Engineer: The target is bacterial large ribosomal subunit protein uL23: MRDPRTIILAPIITEKSMYLKEKYNQVSFWVDPSANKIEIKKAVEDLFKVKVVDVQTIRVKGKPKGGFRNPGRTSIRKKAIVRLAEGQTIEFFETL

The starting nanobody, numbered sequentially rather than by an antibody scheme, is: QVQLVESGGGMVQPGGSLRLSCAASGFTFSDYWMSWVRRAPGKGPEWVSYIFWSNEFTIYADSVKGRFTISRDNAKNTLYLQMNSLKPEDTALYYCARVKGFKIGAYDYWGQGTQVTVSS

In silico complex, binder last:
């Protein structure tokens, strides 16, 4: 098993991702594009000490780069939507 | 022993630029999310920016978005904050902070801070 920190790159913190978290207990991450669902599940469980019941992945087009004269795109990114077991949660913000 | 040492603060005019550095030691720097936090006179601490494990993934407070850039050099155990288009309201003591338990707003170690003063 690879280092979980090489698999889970960052949480996705947007209005939509926070809505999914509130309504469906689904937490979104940017992940290594080469990671499969099994690696992602294990990494999330190891890092955040939770039980994961489902993982969905979405390939996301890279950003434009190279400017006008030499256009191109960065590498494809991968998003993971991870459903946590009932009664479990990941909190990315300190509550007061 | 964990140690974070900020530097690069100073006095600048509005519209000016500064680059802050934070030298980290006593822990595996690349394993931690890092943050810049500032404390303006008479105010509580305000998070400025977070960086996850690499430079590809950063977030910023709305008040600094587009003007500040957080970065890290994991080979040199150093965190940076490039501050452009500085405004008087950016005047504060700026801290380098290590994020506790992957929770934004929770920090287990801080530096001593470096003063940034923006005035004409």

Analyst: Every structure and binding effect here is computed, not measured.

Engineer: The first trial pairs Trp33Asp in the binder's CDR1 with Trp53Asp in CDR2. Trp33 rests on the target's Pro11 and Phe92, and Trp53 on its Arg5, Ile8 and Leu9. Keep or toss?

Analyst: Toss; predicted binding worsens sharply, and the variant has no reliable pose. Small, charged aspartates probably cannot cover this largely nonpolar surface, though the two mutations' effects can't be separated.

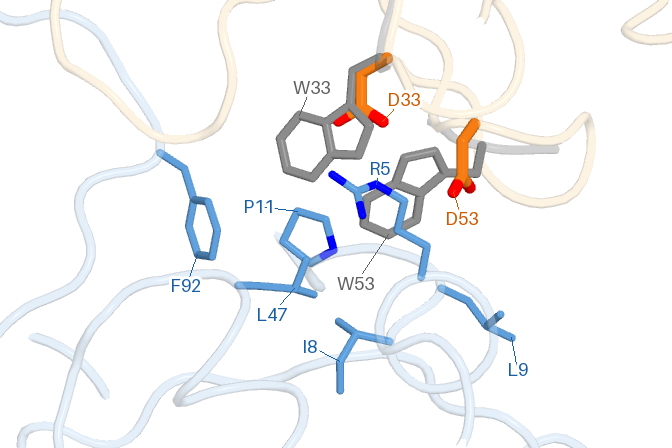
Trp33Asp and Trp53Asp on the parent's pose, with old side chains gray, new ones orange, and target Arg5, Ile8, Leu9, Pro11 and Phe92 blue. Only one of the repeated predictions is pictured each time, with dashes for its possible hydrogen bonds; the discussion ignores those that don't recur across predictions.

Engineer: Does Trp33Tyr with Phe102Tyr gain or lose affinity? Trp33 touches target Pro11 and Phe92, while Phe102, in CDR3, lies against target Leu47 and Phe48.

Analyst: It loses a great deal of predicted affinity, and no convincing complex emerges. Both positions stay aromatic, so at least one seems to need more than just a ring.

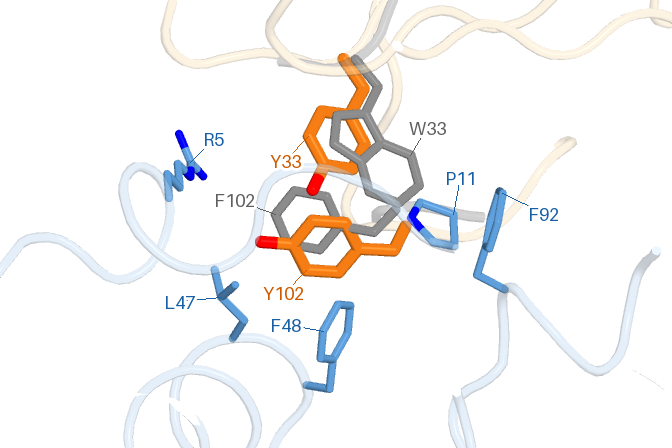
Trp33Tyr and Phe102Tyr with target Pro11, Leu47, Phe48 and Phe92.

Engineer: Phe57 in CDR2 sits against the target's Leu9, Ala10 and Trp30. Is Phe57Met likely to hurt the interaction?

Analyst: Yes, it is predicted to hurt badly. The binder's placement becomes uncertain. Methionine is hydrophobic too, but its flexible chain may be a poor substitute for a flat, rigid ring.

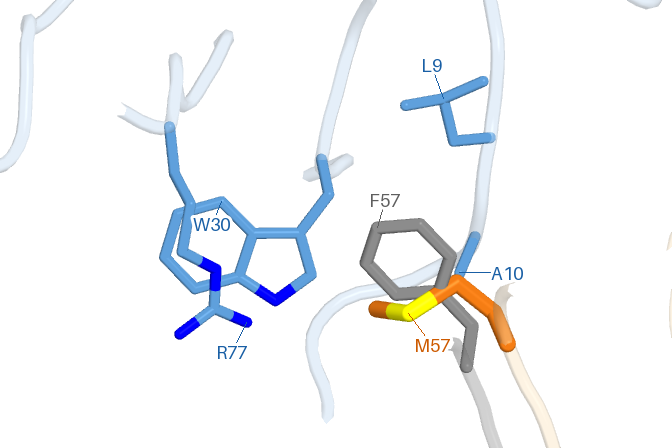
Phe57Met with target Leu9, Ala10, Trp30 and Arg77.

Engineer: If Phe57Leu puts a branched side chain on that same patch, which way does binding move?

Analyst: Steeply downward in the prediction, again without a dependable pose. Two nonpolar replacements now suggest that hydrophobicity alone is insufficient beside target Trp30.

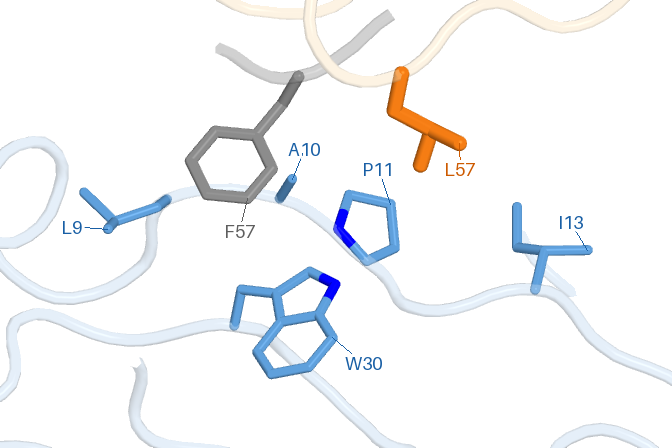
Phe57Leu with target Leu9, Ala10, Pro11, Ile13 and Trp30.

Engineer: Next is Trp33Tyr alone, changing the ring that meets target Pro11 and Phe92. Is it going to bind worse?

Analyst: Yes, far worse, as modelled, with no trustworthy pose. This mutation alone could account for the earlier loss alongside Phe102Tyr. Tryptophan's larger double ring probably covers those target residues in a way tyrosine cannot.

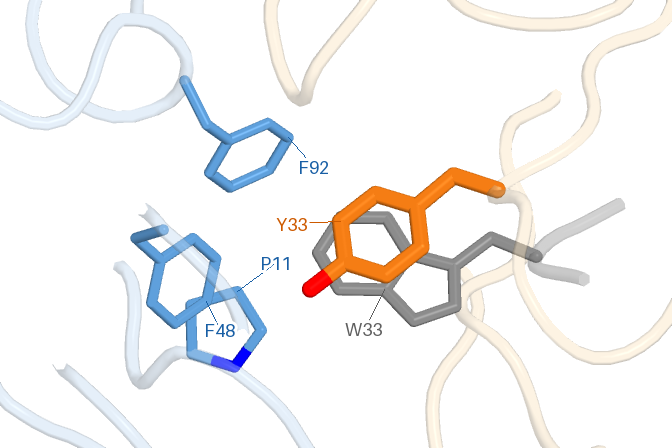
Trp33Tyr with target Pro11, Phe48 and Phe92.

Engineer: Phe102Pro replaces the binder's aromatic contact with target Leu47 and Phe48. Where does it stand relative to the parent?

Analyst: Behind it in predicted binding. The new contacts can't be read with confidence, but proline offers less surface and restricts the backbone, and either could disturb CDR3.

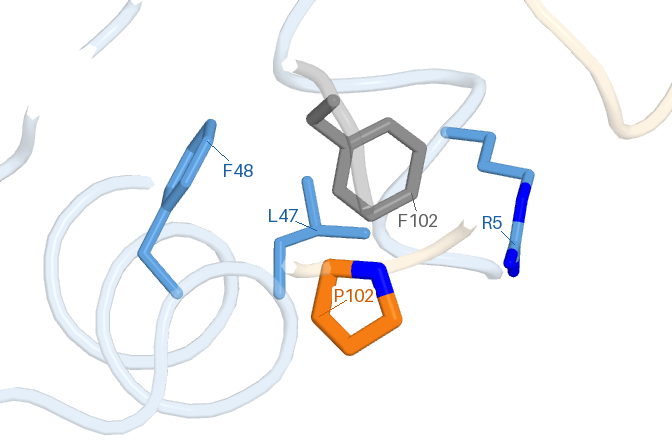
Phe102Pro on the parent's pose, with target Arg5, Leu47 and Phe48.

Engineer: Phe57Ser returns to the binder's ring on target Leu9, Ala10 and Trp30. Keep or toss?

Analyst: Toss; computed binding is much weaker, and the pose is unresolved. Small, polar serine joins methionine and leucine in suggesting that the ring matters here. The starting design remains the parent.

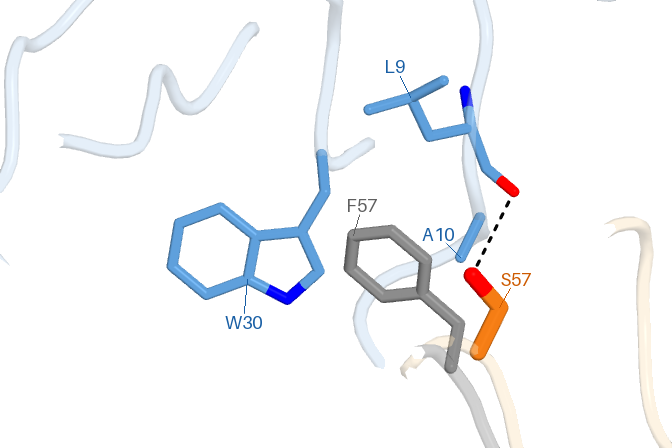
Phe57Ser with target Leu9, Ala10 and Trp30.

Engineer: Asp31 in CDR1 leans on the target's Arg5. Does Asp31Tyr gain or lose affinity?

Analyst: It gains predicted affinity and becomes the parent. Tyr31 touches the same arginine. Although aspartate's charge looks complementary, it makes no salt bridge in the model, and a tyrosine ring may give Arg5 a broader face to lie against.

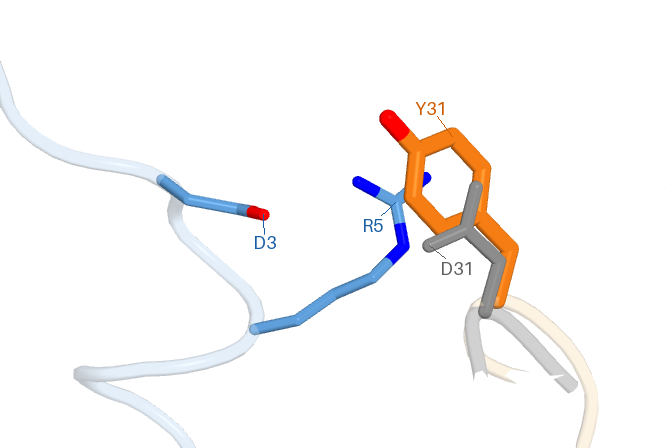
Asp31Tyr with target Asp3 and Arg5.

Engineer: On that new parent, is Phe52Leu likely to hurt? Phe52, in CDR2, contacts target Ala10 and Pro11.

Analyst: Yes, it is expected to weaken binding. Leu52 holds on to Pro11 but loses Ala10, which may be the cost. Binder Trp33 picks up target Phe48, apparently without making up the difference.

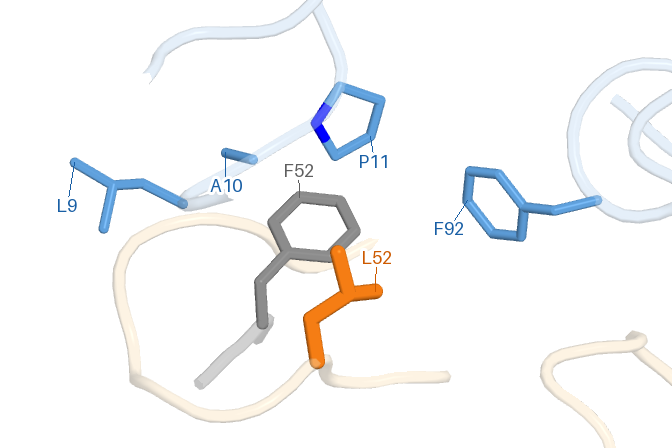
Phe52Leu with target Leu9, Ala10, Pro11 and Phe92.

Engineer: Suppose the parent takes Phe52Ile instead, over the same two target residues. Which way does binding move?

Analyst: Probably nowhere; the prediction stays about flat, and the parent keeps Phe52. Ile52 reaches both Ala10 and Pro11, although binder Trp53 loses touch with target Ile8. Covering both residues seems to matter more here than being aromatic.

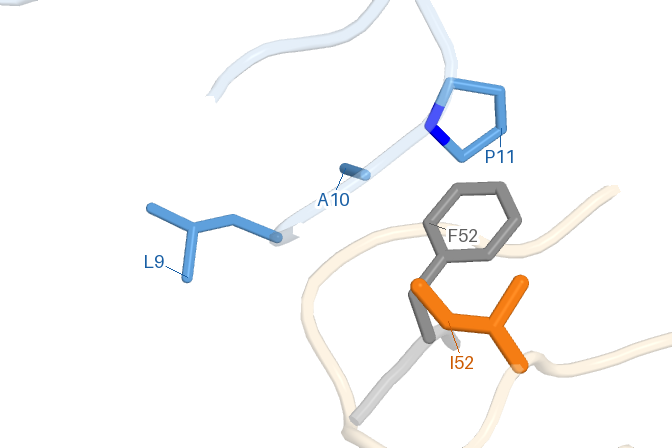
Phe52Ile with target Leu9, Ala10 and Pro11.

Engineer: Ser30Arg in CDR1 comes with Val99Ile in CDR3. Neither original residue touches the target consistently. Does this variant bind worse?

Analyst: No, better, according to the prediction, and both mutations carry forward. Arg30 only grazes target Arg5, and Ile99 has no lasting contact. The contacts don't explain the gain, and neither mutation can be credited alone.

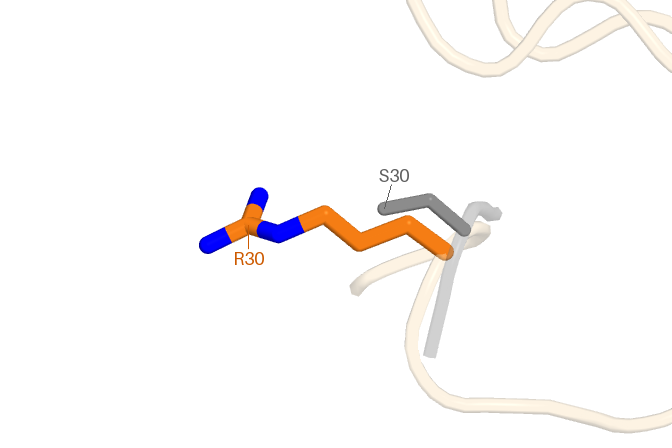
Ser30Arg, with no target residue close enough to draw.

Engineer: Where does Phe102Tyr alone stand against this parent? The phenylalanine still rests on target Leu47 and Phe48.

Analyst: About level in predicted binding, so Phe102 stays. Tyr102 preserves both contacts and adds a hydrogen bond to target Arg5. That bond may only repay the cost of taking the polar groups out of water.

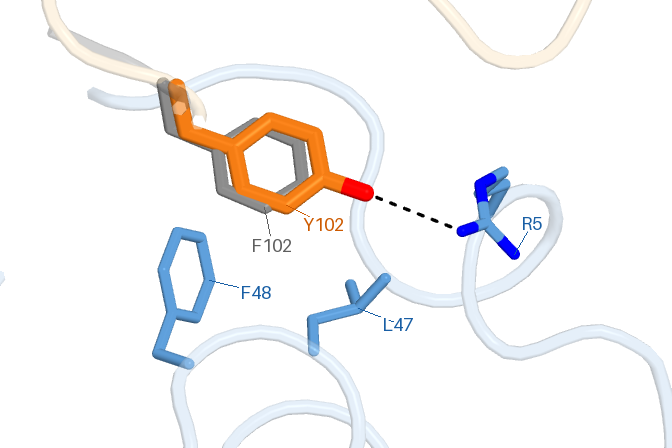
Phe102Tyr with target Arg5, Leu47 and Phe48.

Engineer: Now Phe52Leu comes with Trp53Tyr. Phe52 covers target Ala10 and Pro11, and Trp53 in this parent spans target Arg5, Ile8, Leu9 and Leu47. Keep or toss?

Analyst: Toss; modelled binding falls sharply, leaving no clear pose. Phe52Leu alone costs less on an earlier parent, so Trp53Tyr probably adds damage, perhaps because tyrosine cannot span so wide a patch.

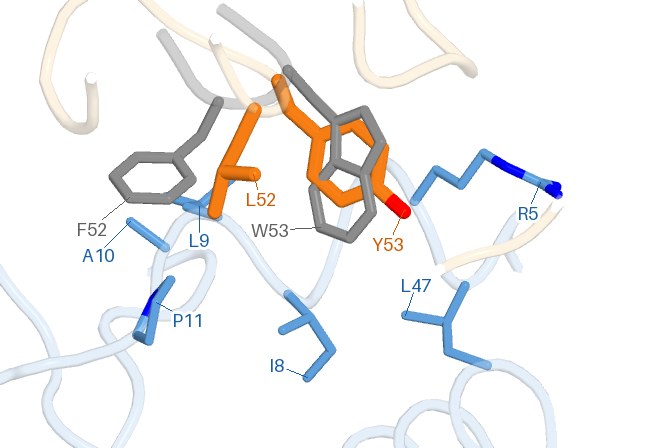
Phe52Leu and Trp53Tyr with target Arg5, Ile8, Leu9, Ala10, Pro11 and Leu47.

Engineer: Ile104 in CDR3 makes backbone-to-backbone hydrogen bonds with target Phe92 and Glu94, and nestles against target Phe93. Does Ile104Leu gain or lose affinity?

Analyst: It gains computed affinity and joins the parent. Leu104 keeps all those contacts, while binder Arg30 forms a salt bridge with target Asp3. Leucine's branching may fit Phe93 better, or the gain may come partly through that bridge.

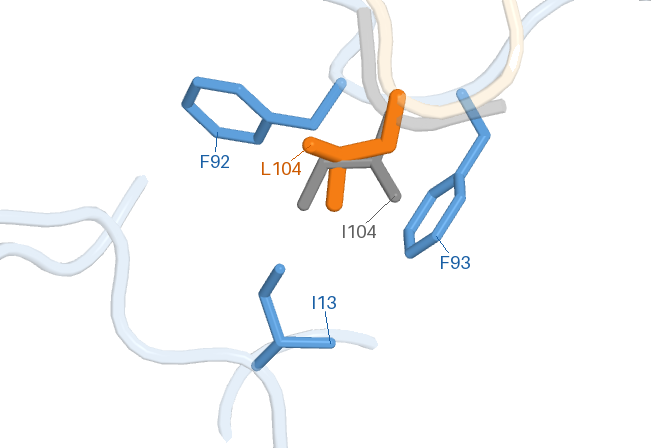
Ile104Leu with target Ile13, Phe92 and Phe93.

Engineer: Is Phe102Tyr with Leu104Tyr likely to hurt? Phe102 meets target Leu47 and Phe48, and Leu104 holds the target's stretch from Phe92 to Glu94.

Analyst: Yes, the predicted loss is large. Tyr102 keeps its partners, but Tyr104 gives up both backbone bonds and Phe93, lying instead against target Phe92 and Leu96. Binder Tyr50 and Phe52 also come to touch Phe92. Since Phe102Tyr alone is about neutral on the previous parent, the likelier cause is bulky Tyr104 upsetting the backbone pairing.

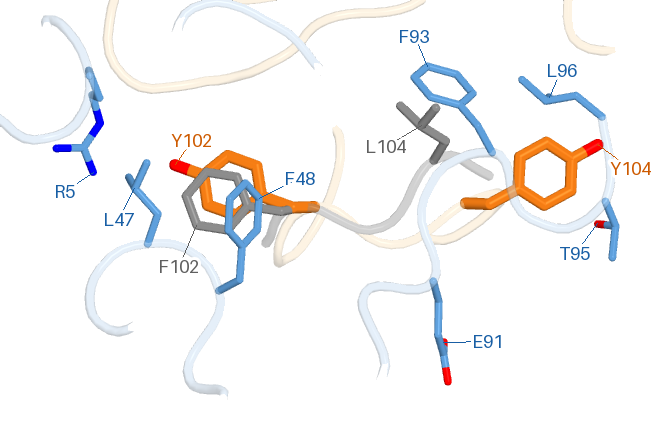
Phe102Tyr and Leu104Tyr, with the parent laid onto the new pose, beside target Leu47, Phe48, Phe93 and Leu96.

Engineer: Binder Arg30 has its salt bridge to target Asp3, and Gly105 in CDR3 just brushes target Glu94. With Arg30Lys and Gly105Phe together, which way does binding move?

Analyst: Far downward, as predicted. Lys30 has no stable contact, and Phe105 scarcely reaches target Leu96. Binder Leu104 shifts onto Leu96, losing Phe93 and both backbone bonds. Replacing glycine may distort the loop, but the lost salt bridge could contribute too.

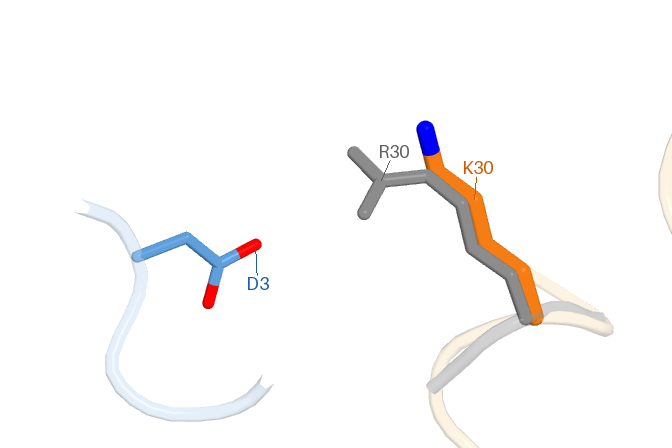
Arg30Lys with target Asp3.

Engineer: Which design comes out best overall?

Analyst: The one carrying Ser30Arg, Asp31Tyr, Val99Ile and Ile104Leu. It is predicted to bind far better than the start, with a confidently modelled interface: QVQLVESGGGMVQPGGSLRLSCAASGFTFRYYWMSWVRRAPGKGPEWVSYIFWSNEFTIYADSVKGRFTISRDNAKNTLYLQMNSLKPEDTALYYCARIKGFKLGAYDYWGQGTQVTVSS

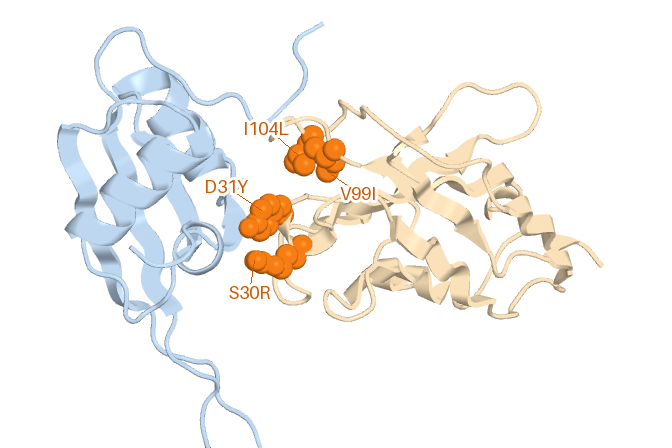
The final complex, with the target pale blue, the binder pale orange, and side chains that differ from the start as orange spheres.

Engineer: What does this target want from a binder?

Analyst: The predictions favor broad aromatic side chains over its nonpolar surface: binder Trp33 on target Pro11 and Phe92, Phe57 on target Leu9, Ala10 and Trp30, and probably Trp53, never changed alone, across target Arg5, Ile8, Leu9 and Leu47. Binder position 52 accepts phenylalanine or isoleucine over target Ala10 and Pro11, and position 102 accepts phenylalanine or tyrosine against target Leu47 and Phe48.

They also favor leucine at binder position 104, touching target Phe93 with its backbone paired to Phe92 and Glu94, and tyrosine at 31 against target Arg5. Binder Arg30, which reaches target Asp3, is favored together with Ile99.

They argue against shrinking the binder's tryptophans, removing the ring at 57, and placing leucine at 52 or proline at 102. Bulky rings at 104 or 105 also look risky, since both variants carrying one, each with a second mutation, lose the backbone pairing.